The binder covered a largely aromatic and aliphatic surface of a putative tRNA (cytidine(34)-2'-O)-methyltransferase, where a strand ran beside helical segments and a loop, with charged residues scattered around it.

Target sequence: MPQIVLVNPQIPPNTGNIARTCAATGTELHLVGPLGFEISDRYLKRAGLDYWPYVKFHYHDSIEVFQSVQKQRGGRCLGFSVRGDFNYINFEFQADDWLLFGSETAGLPAATLSTCDSTLYIPMYEPGVRSLNLSVSVAIGLFECRRQLGYLQ

Starting minibinder, 88 residues: MSLKELILDVYEFMKERYEEKGDEEAAEVVEEMIEEFEEFVEKLREKYKDYEDKEKAEKKMNKEMWIQFFRHKSRFWKYIEELERRRQ

Here is the predicted structure of the unmutated complex.
Amino acid sequence: MPQIVLVNPQIPPNTGNIARTCAATGTELHLVGPLGFEISDRYLKRAGLDYWPYVKFHYHDSIEVFQSVQKQRGGRCLGFSVRGDFNYINFEFQADDWLLFGSETAGLPAATLSTCDSTLYIPMYEPGVRSLNLSVSVAIGLFECRRQLGYLQ
Amino acid sequence: MSLKELILDVYEFMKERYEEKGDEEAAEVVEEMIEEFEEFVEKLREKYKDYEDKEKAEKKMNKEMWIQFFRHKSRFWKYIEELERRRQ
């Protein structure tokens, strides 16, 4: 099962929605700090905590800590970026792939992208729309990966 | 309901689930997380007790509680993975 990695997530409702998706699909969720929370506790209470008991969750204090863990476990780092090299629909996923997504405001840091084994984009029809909501992008990438690997049966 | 209370509710739910499965070792780890989190919150209250801007203090405390929650969850799943490996 591919793993989801959020690098520097900034918006707690997105993280909560992604946690729900990961819980429902049995997908490991990795958070890489620092986290930039603008907190409305009301939204977190509604979106996140009911699903957190079911999430296979890992927290890493920095990208360097995450990269050390990832190198020990193996698998490919696949960075999702609007400037990625491959359309995600044409990429052949593997069961030990790591799907990396960046912050809502800045995406993946350039240094992180440069260390990925491949970079992927989600094609956009309208040039003025530069990216999708983080939780939507994660669901798109995860479910295409799941479709290819036969997890949707 | 406060963030502290919500986080402790998640831990109690986890503890009860592992108790129901008969996994006393995992349930004990969750109990340690509860005790550590309660102590952590008391340290936060002391850290920010003299902060004049109450809204800013609350935001800072909530951020620290979230990070501690994520660290606890990460530690717990690493422990569960190791425990399951030993039981094979």

All structures and binding changes described here were computed from predicted interfaces, not measured.

Binder helix 1 lay against target Leu49, Pro53 and Tyr54, while helix 3 followed the target from Val55 to Tyr59. Each variant was made from the baseline, the best design up to that point, and compared with it.

Val10Asn/Phe69Asn was a poorer predicted binder. Binder Val10 had touched target Leu49 and Pro53, and binder Phe69 had rested on target Trp52. The variant could not be placed reliably, so its contacts were unknown, but polar amides probably made poor partners for these nonpolar side chains.

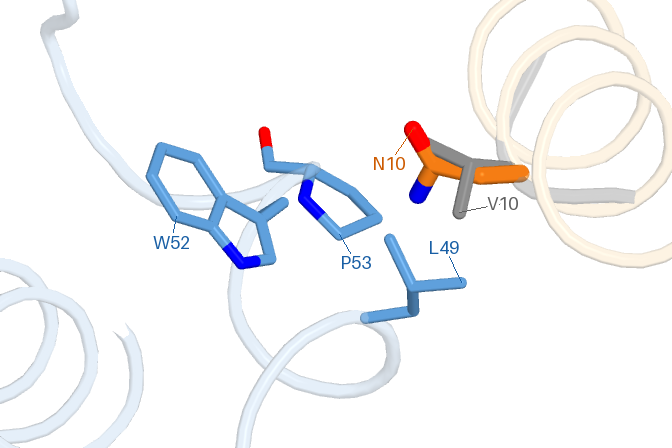
Val10Asn is overlaid on the baseline pose near target Leu49, Trp52 and Pro53, with the old side chain gray, the new one orange and target residues blue. In every panel, a dashed line is a polar contact in that particular model; a bond that most other predictions lack is treated as absent in the text.

Phe70Asp/Ser74Leu ranked lower, with no dependable binding geometry. In helix 3, Phe70 had nestled among target Leu31, Leu35, Trp52, Phe57 and Tyr59, while Ser74 had touched target His58 and Tyr59 and hydrogen-bonded to the latter's backbone. Burying a carboxylate is costly and leucine has no hydroxyl, so either mutation could have been responsible.

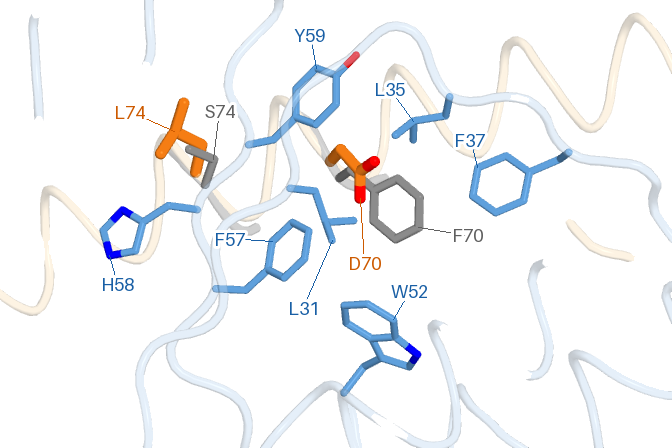
Phe70Asp/Ser74Leu is overlaid on the baseline pose among target Leu31, Leu35, Trp52, Phe57, His58 and Tyr59.

Phe70Tyr/Glu81Ile was predicted to bind worse. It removed a possible repulsion between binder Glu81 and target Glu28, but added a hydroxyl to the ring that had occupied the hydrophobic cluster. That hydroxyl may have lacked room or a partner, although the uncertain placement left this open.

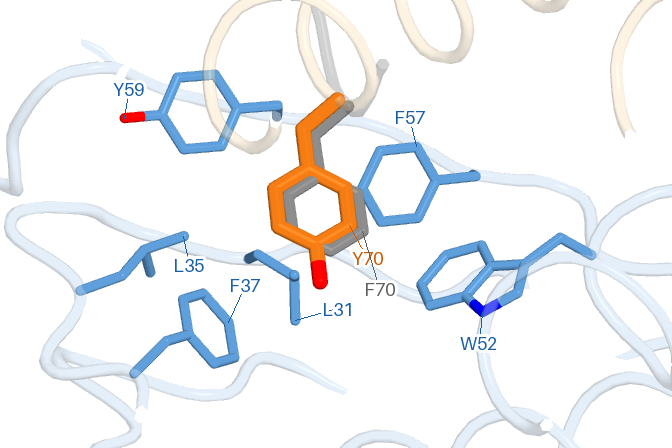
Phe70Tyr is shown with target Leu31, Leu35, Phe37, Trp52, Phe57 and Tyr59.

Met14Leu/Ser74Leu was expected to be a weaker binder, and no clear complex emerged. Met14 in helix 1 had leaned on target Pro53. Branched leucines may have fitted less well than the flexible methionine there or the small serine beside the target strand.

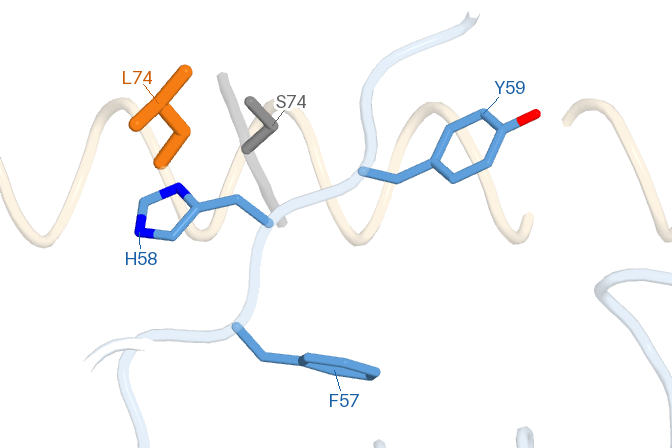
Ser74Leu is shown beside target Phe57, His58 and Tyr59.

Ser74Leu/Glu81Ile also ranked lower and lacked a reliable position. Ser74Leu had now fared poorly with three different partners, suggesting that the serine's size or its bond to the target Tyr59 backbone mattered, though it was never changed alone.

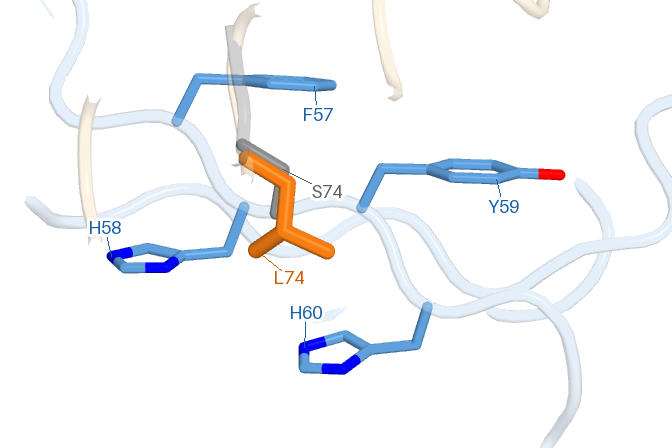
Ser74Leu is overlaid on the baseline pose along target Phe57 to His60.

Met14Ala/Arg71Asp was predicted to be harmful. Binder Arg71 had lain against target Tyr59 and formed a salt bridge with target Asp61. The new contacts were unresolved, but aspartate would presumably repel Asp61, and alanine would offer less surface to target Pro53.

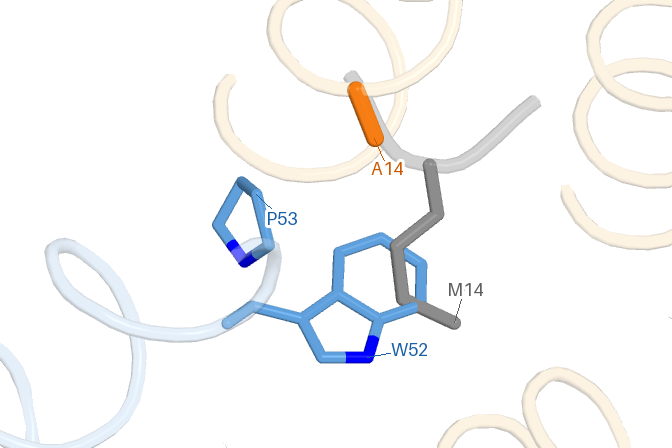
Met14Ala is shown near target Trp52 and Pro53.

Met1Leu/Arg71Pro was a poorer predicted binder, without a trustworthy arrangement on the target. Binder Met1 had bonded to target Lys45 through its backbone, which leucine could also do. Proline was the likelier problem, since it cannot form the salt bridge and tends to disrupt helices.

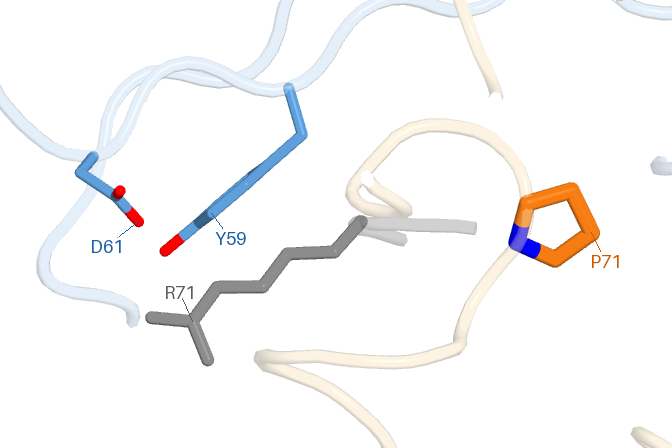
Arg71Pro is overlaid on the baseline pose beside target Tyr59 and Asp61.

Arg17Ala/Phe69Arg was predicted to bind worse. The first mutation shortened a helix 1 side chain that had covered target Tyr54, and the second put a charge where a ring had met target Trp52. Lost packing was plausible, but the modelled complex was too uncertain to confirm it.

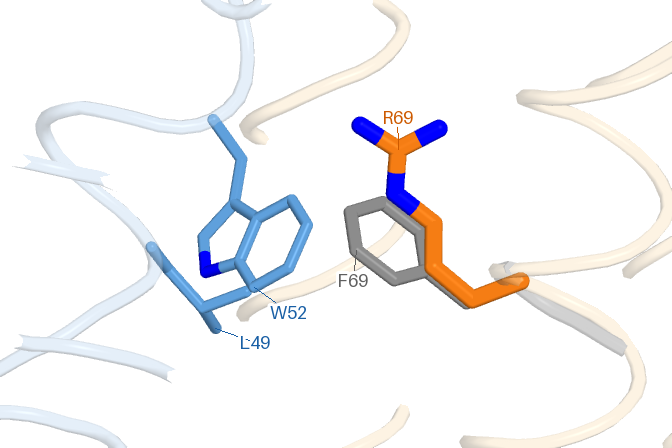
Phe69Arg is overlaid on the baseline pose near target Leu49 and Trp52.

Lys73Asp/Ser74Thr ranked lower, leaving the starting design as the baseline. Binder Lys73 had touched target Phe57 and hydrogen-bonded to the backbone of target Trp52. No reliable new contacts were available, but aspartate could not be expected to donate that bond, and threonine's extra methyl group may have crowded the strand.

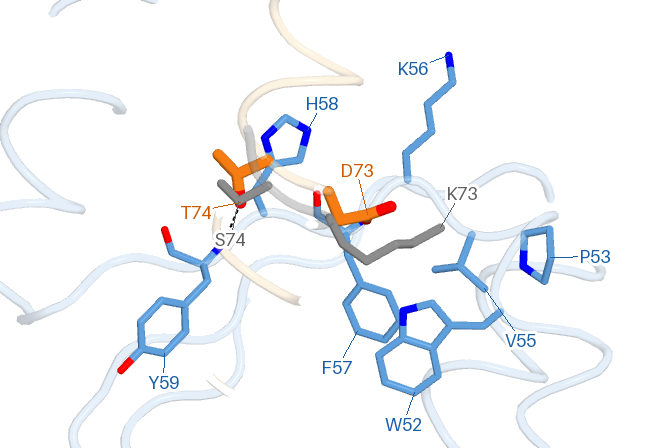
Lys73Asp/Ser74Thr is shown with target Trp52, Pro53 and Val55 to Tyr59.

Leu6Glu/Lys73His was a far better predicted binder and became the baseline. His73 kept the bond to the target Trp52 backbone and the contact with Phe57, and also packed against Trp52, perhaps because a ring that donates hydrogen bonds suited these aromatic neighbours. Binder position 6 moved from target Lys45 to Leu49. Elsewhere, binder Lys63 gained a salt bridge with target Glu38, and binder Trp66 exchanged target Ile39 for Phe37. The gain could not be assigned to either mutation alone.

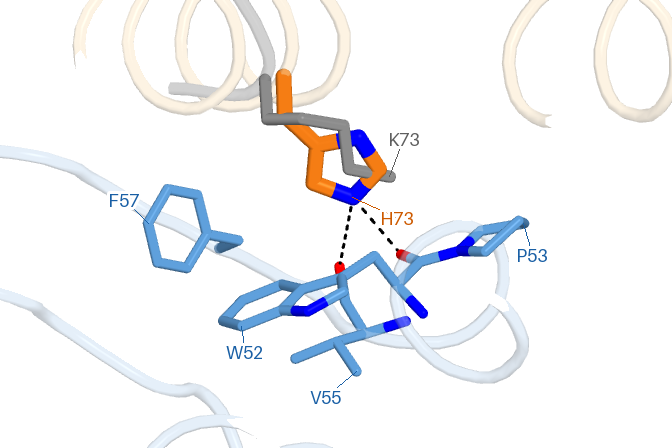
Lys73His is shown with target Trp52, Pro53, Val55 and Phe57.

Ile67Arg/Glu81Arg was expected to be a much weaker binder, and its placement was unclear. Binder Ile67 had made a hydrophobic contact with target Tyr59. Disturbing it may have outweighed any attraction between the new Arg81 and target Glu28, or that arginine may itself have fitted poorly.

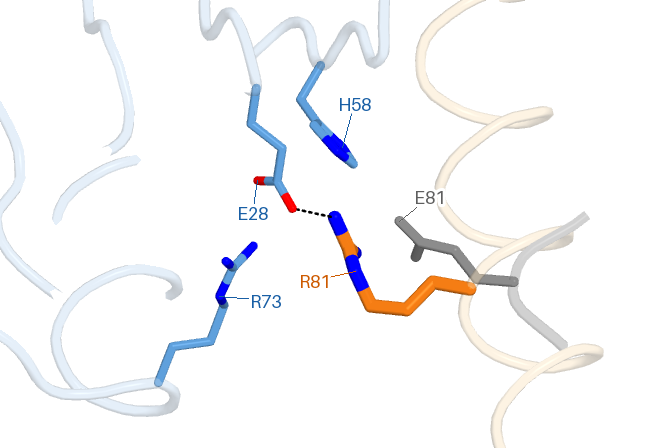
Glu81Arg is shown near target Glu28, His58 and Arg73.

Met14Tyr/Ser74Tyr ranked far lower and gave no convincing complex. Bulky rings replaced the methionine on target Pro53 and the serine against target Phe57, His58 and Tyr59. As with leucine and threonine, the result was consistent with little spare room at binder position 74.

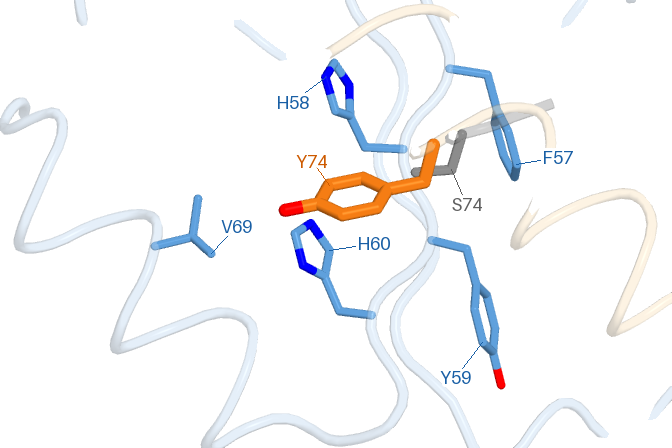
Ser74Tyr is shown with target Phe57 to His60 and Val69.

Glu38Arg/Trp77Gln was predicted to bind better, and both mutations were carried forward. Binder position 38, in helix 2, had no persistent target contact before or after. Gln77 gave up tryptophan's packing and backbone hydrogen bond with target Val55, kept target Lys56 and Phe57, and reached His58. A slimmer polar side chain may have suited the strand, although an indirect effect of Arg38 was also possible.

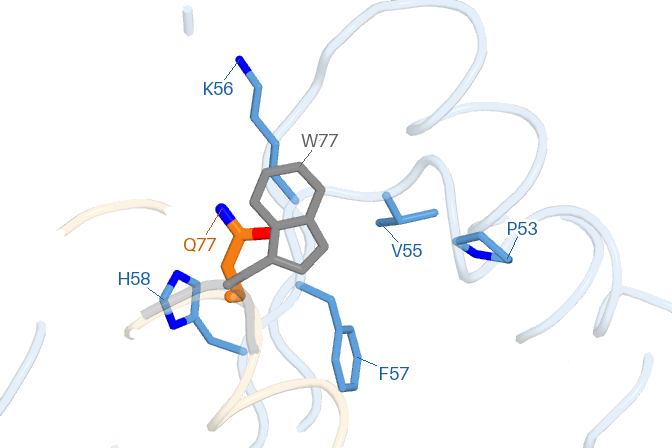
Trp77Gln is shown beside target Pro53 and Val55 to His58.

Tyr11Phe/Lys59Leu was predicted to be helpful and entered the baseline. Neither ring at binder position 11 engaged the target steadily. In helix 3, Leu59 retained lysine's contacts with target Glu38 and Ile39 and added Ser40, while binder Lys63 gained target Gly36. Leucine may have seated the helix more closely on this loop, but its share of the gain was not isolated.

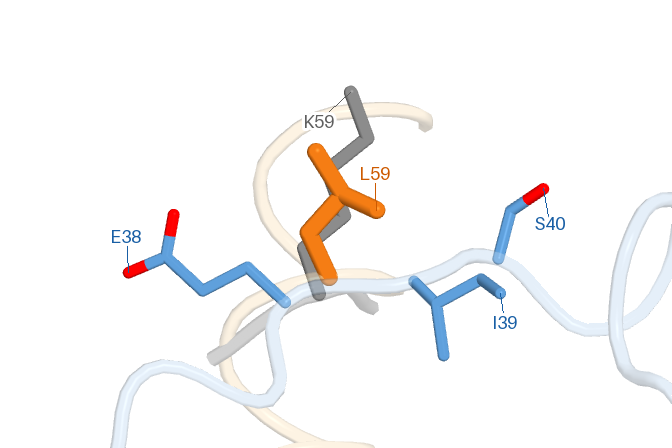
Lys59Leu is shown against target Glu38, Ile39 and Ser40.

Lys60Tyr/Arg71Lys ranked lower. Binder position 60 had no lasting target contact with either residue, and Lys71 preserved the packing against target Tyr59 and the salt bridge to Asp61, so local contacts did not explain the result. The cost may have lain elsewhere: although binder Trp66 gained target Leu44, binder Leu3 and Glu58 lost hydrogen bonds to target Asp41, and binder Leu59 lost target Glu38.

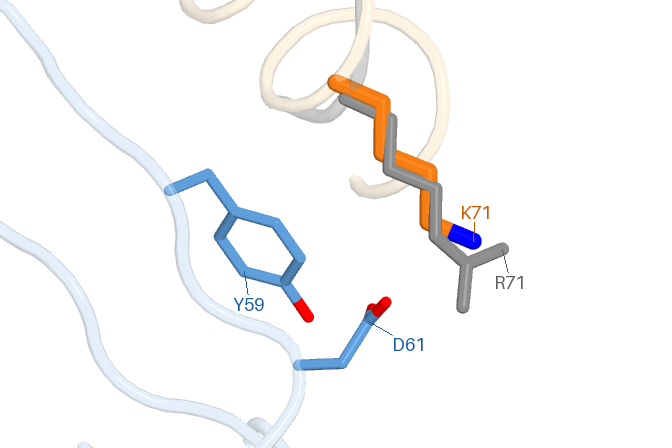
Arg71Lys is shown with target Tyr59 and Asp61.

Lys60Tyr/Glu81Asp was predicted to bind far worse. Binder Glu81, though near target Glu28, had hydrogen-bonded to target His58, which the shorter aspartate only grazed. Tyr60 again made no steady contact, and the same two bonds to target Asp41 disappeared, along with one from binder Asn62 to the target Ile39 backbone. The shared losses suggested an indirect effect of Lys60Tyr, perhaps compounded here by the shorter reach at position 81.

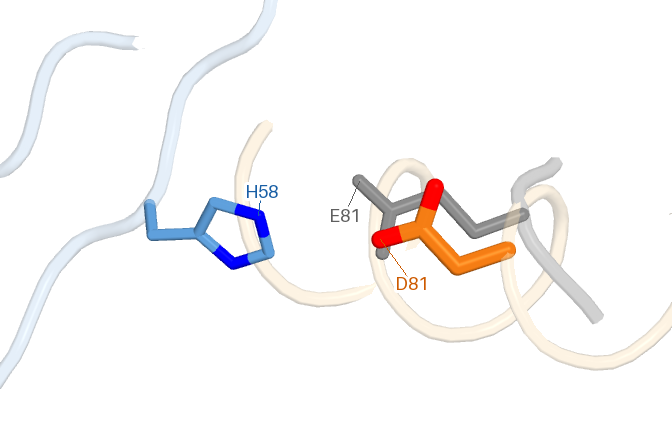
Glu81Asp is shown beside target His58.

The best design overall carried Leu6Glu/Tyr11Phe/Glu38Arg/Lys59Leu/Lys73His/Trp77Gln. It ranked far higher than the starting design, and its interface was predicted with confidence.

Final sequence: MSLKEEILDVFEFMKERYEEKGDEEAAEVVEEMIEEFREFVEKLREKYKDYEDKEKAELKMNKEMWIQFFRHHSRFQKYIEELERRRQ

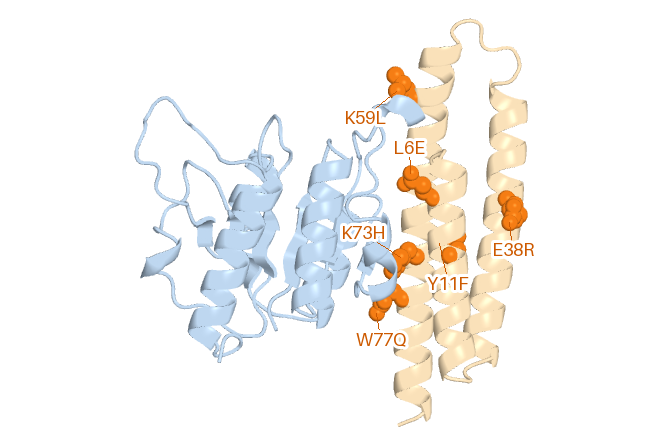
The final complex is shown with the target pale blue, the binder pale orange and the side chains that differ from the start as orange spheres.

For this target, the predictions favored a hydrophobic centre on binder helix 3: Phe70 in the cluster around target Trp52, Phe57 and Tyr59, supported by binder Trp66, Ile67 and Phe69. On helix 1, Val10, Phe13, Met14 and Arg17 together covered target Leu49, Pro53 and Tyr54. Around this centre, the favored binder had a hydrogen-bonding ring at 73, a small serine at 74, arginine at 71 facing target Asp61, glutamine at 77, a glutamate at 81 long enough to reach target His58, and leucine at 59 against the target loop.

The predictions disfavored variants that put polar or charged groups into the hydrophobic centre, enlarged position 74, placed aspartate at 71, 73 or 81, introduced proline into helix 3, or carried tyrosine at 60. Because the mutations came in pairs, each preference at a single position remained an inference.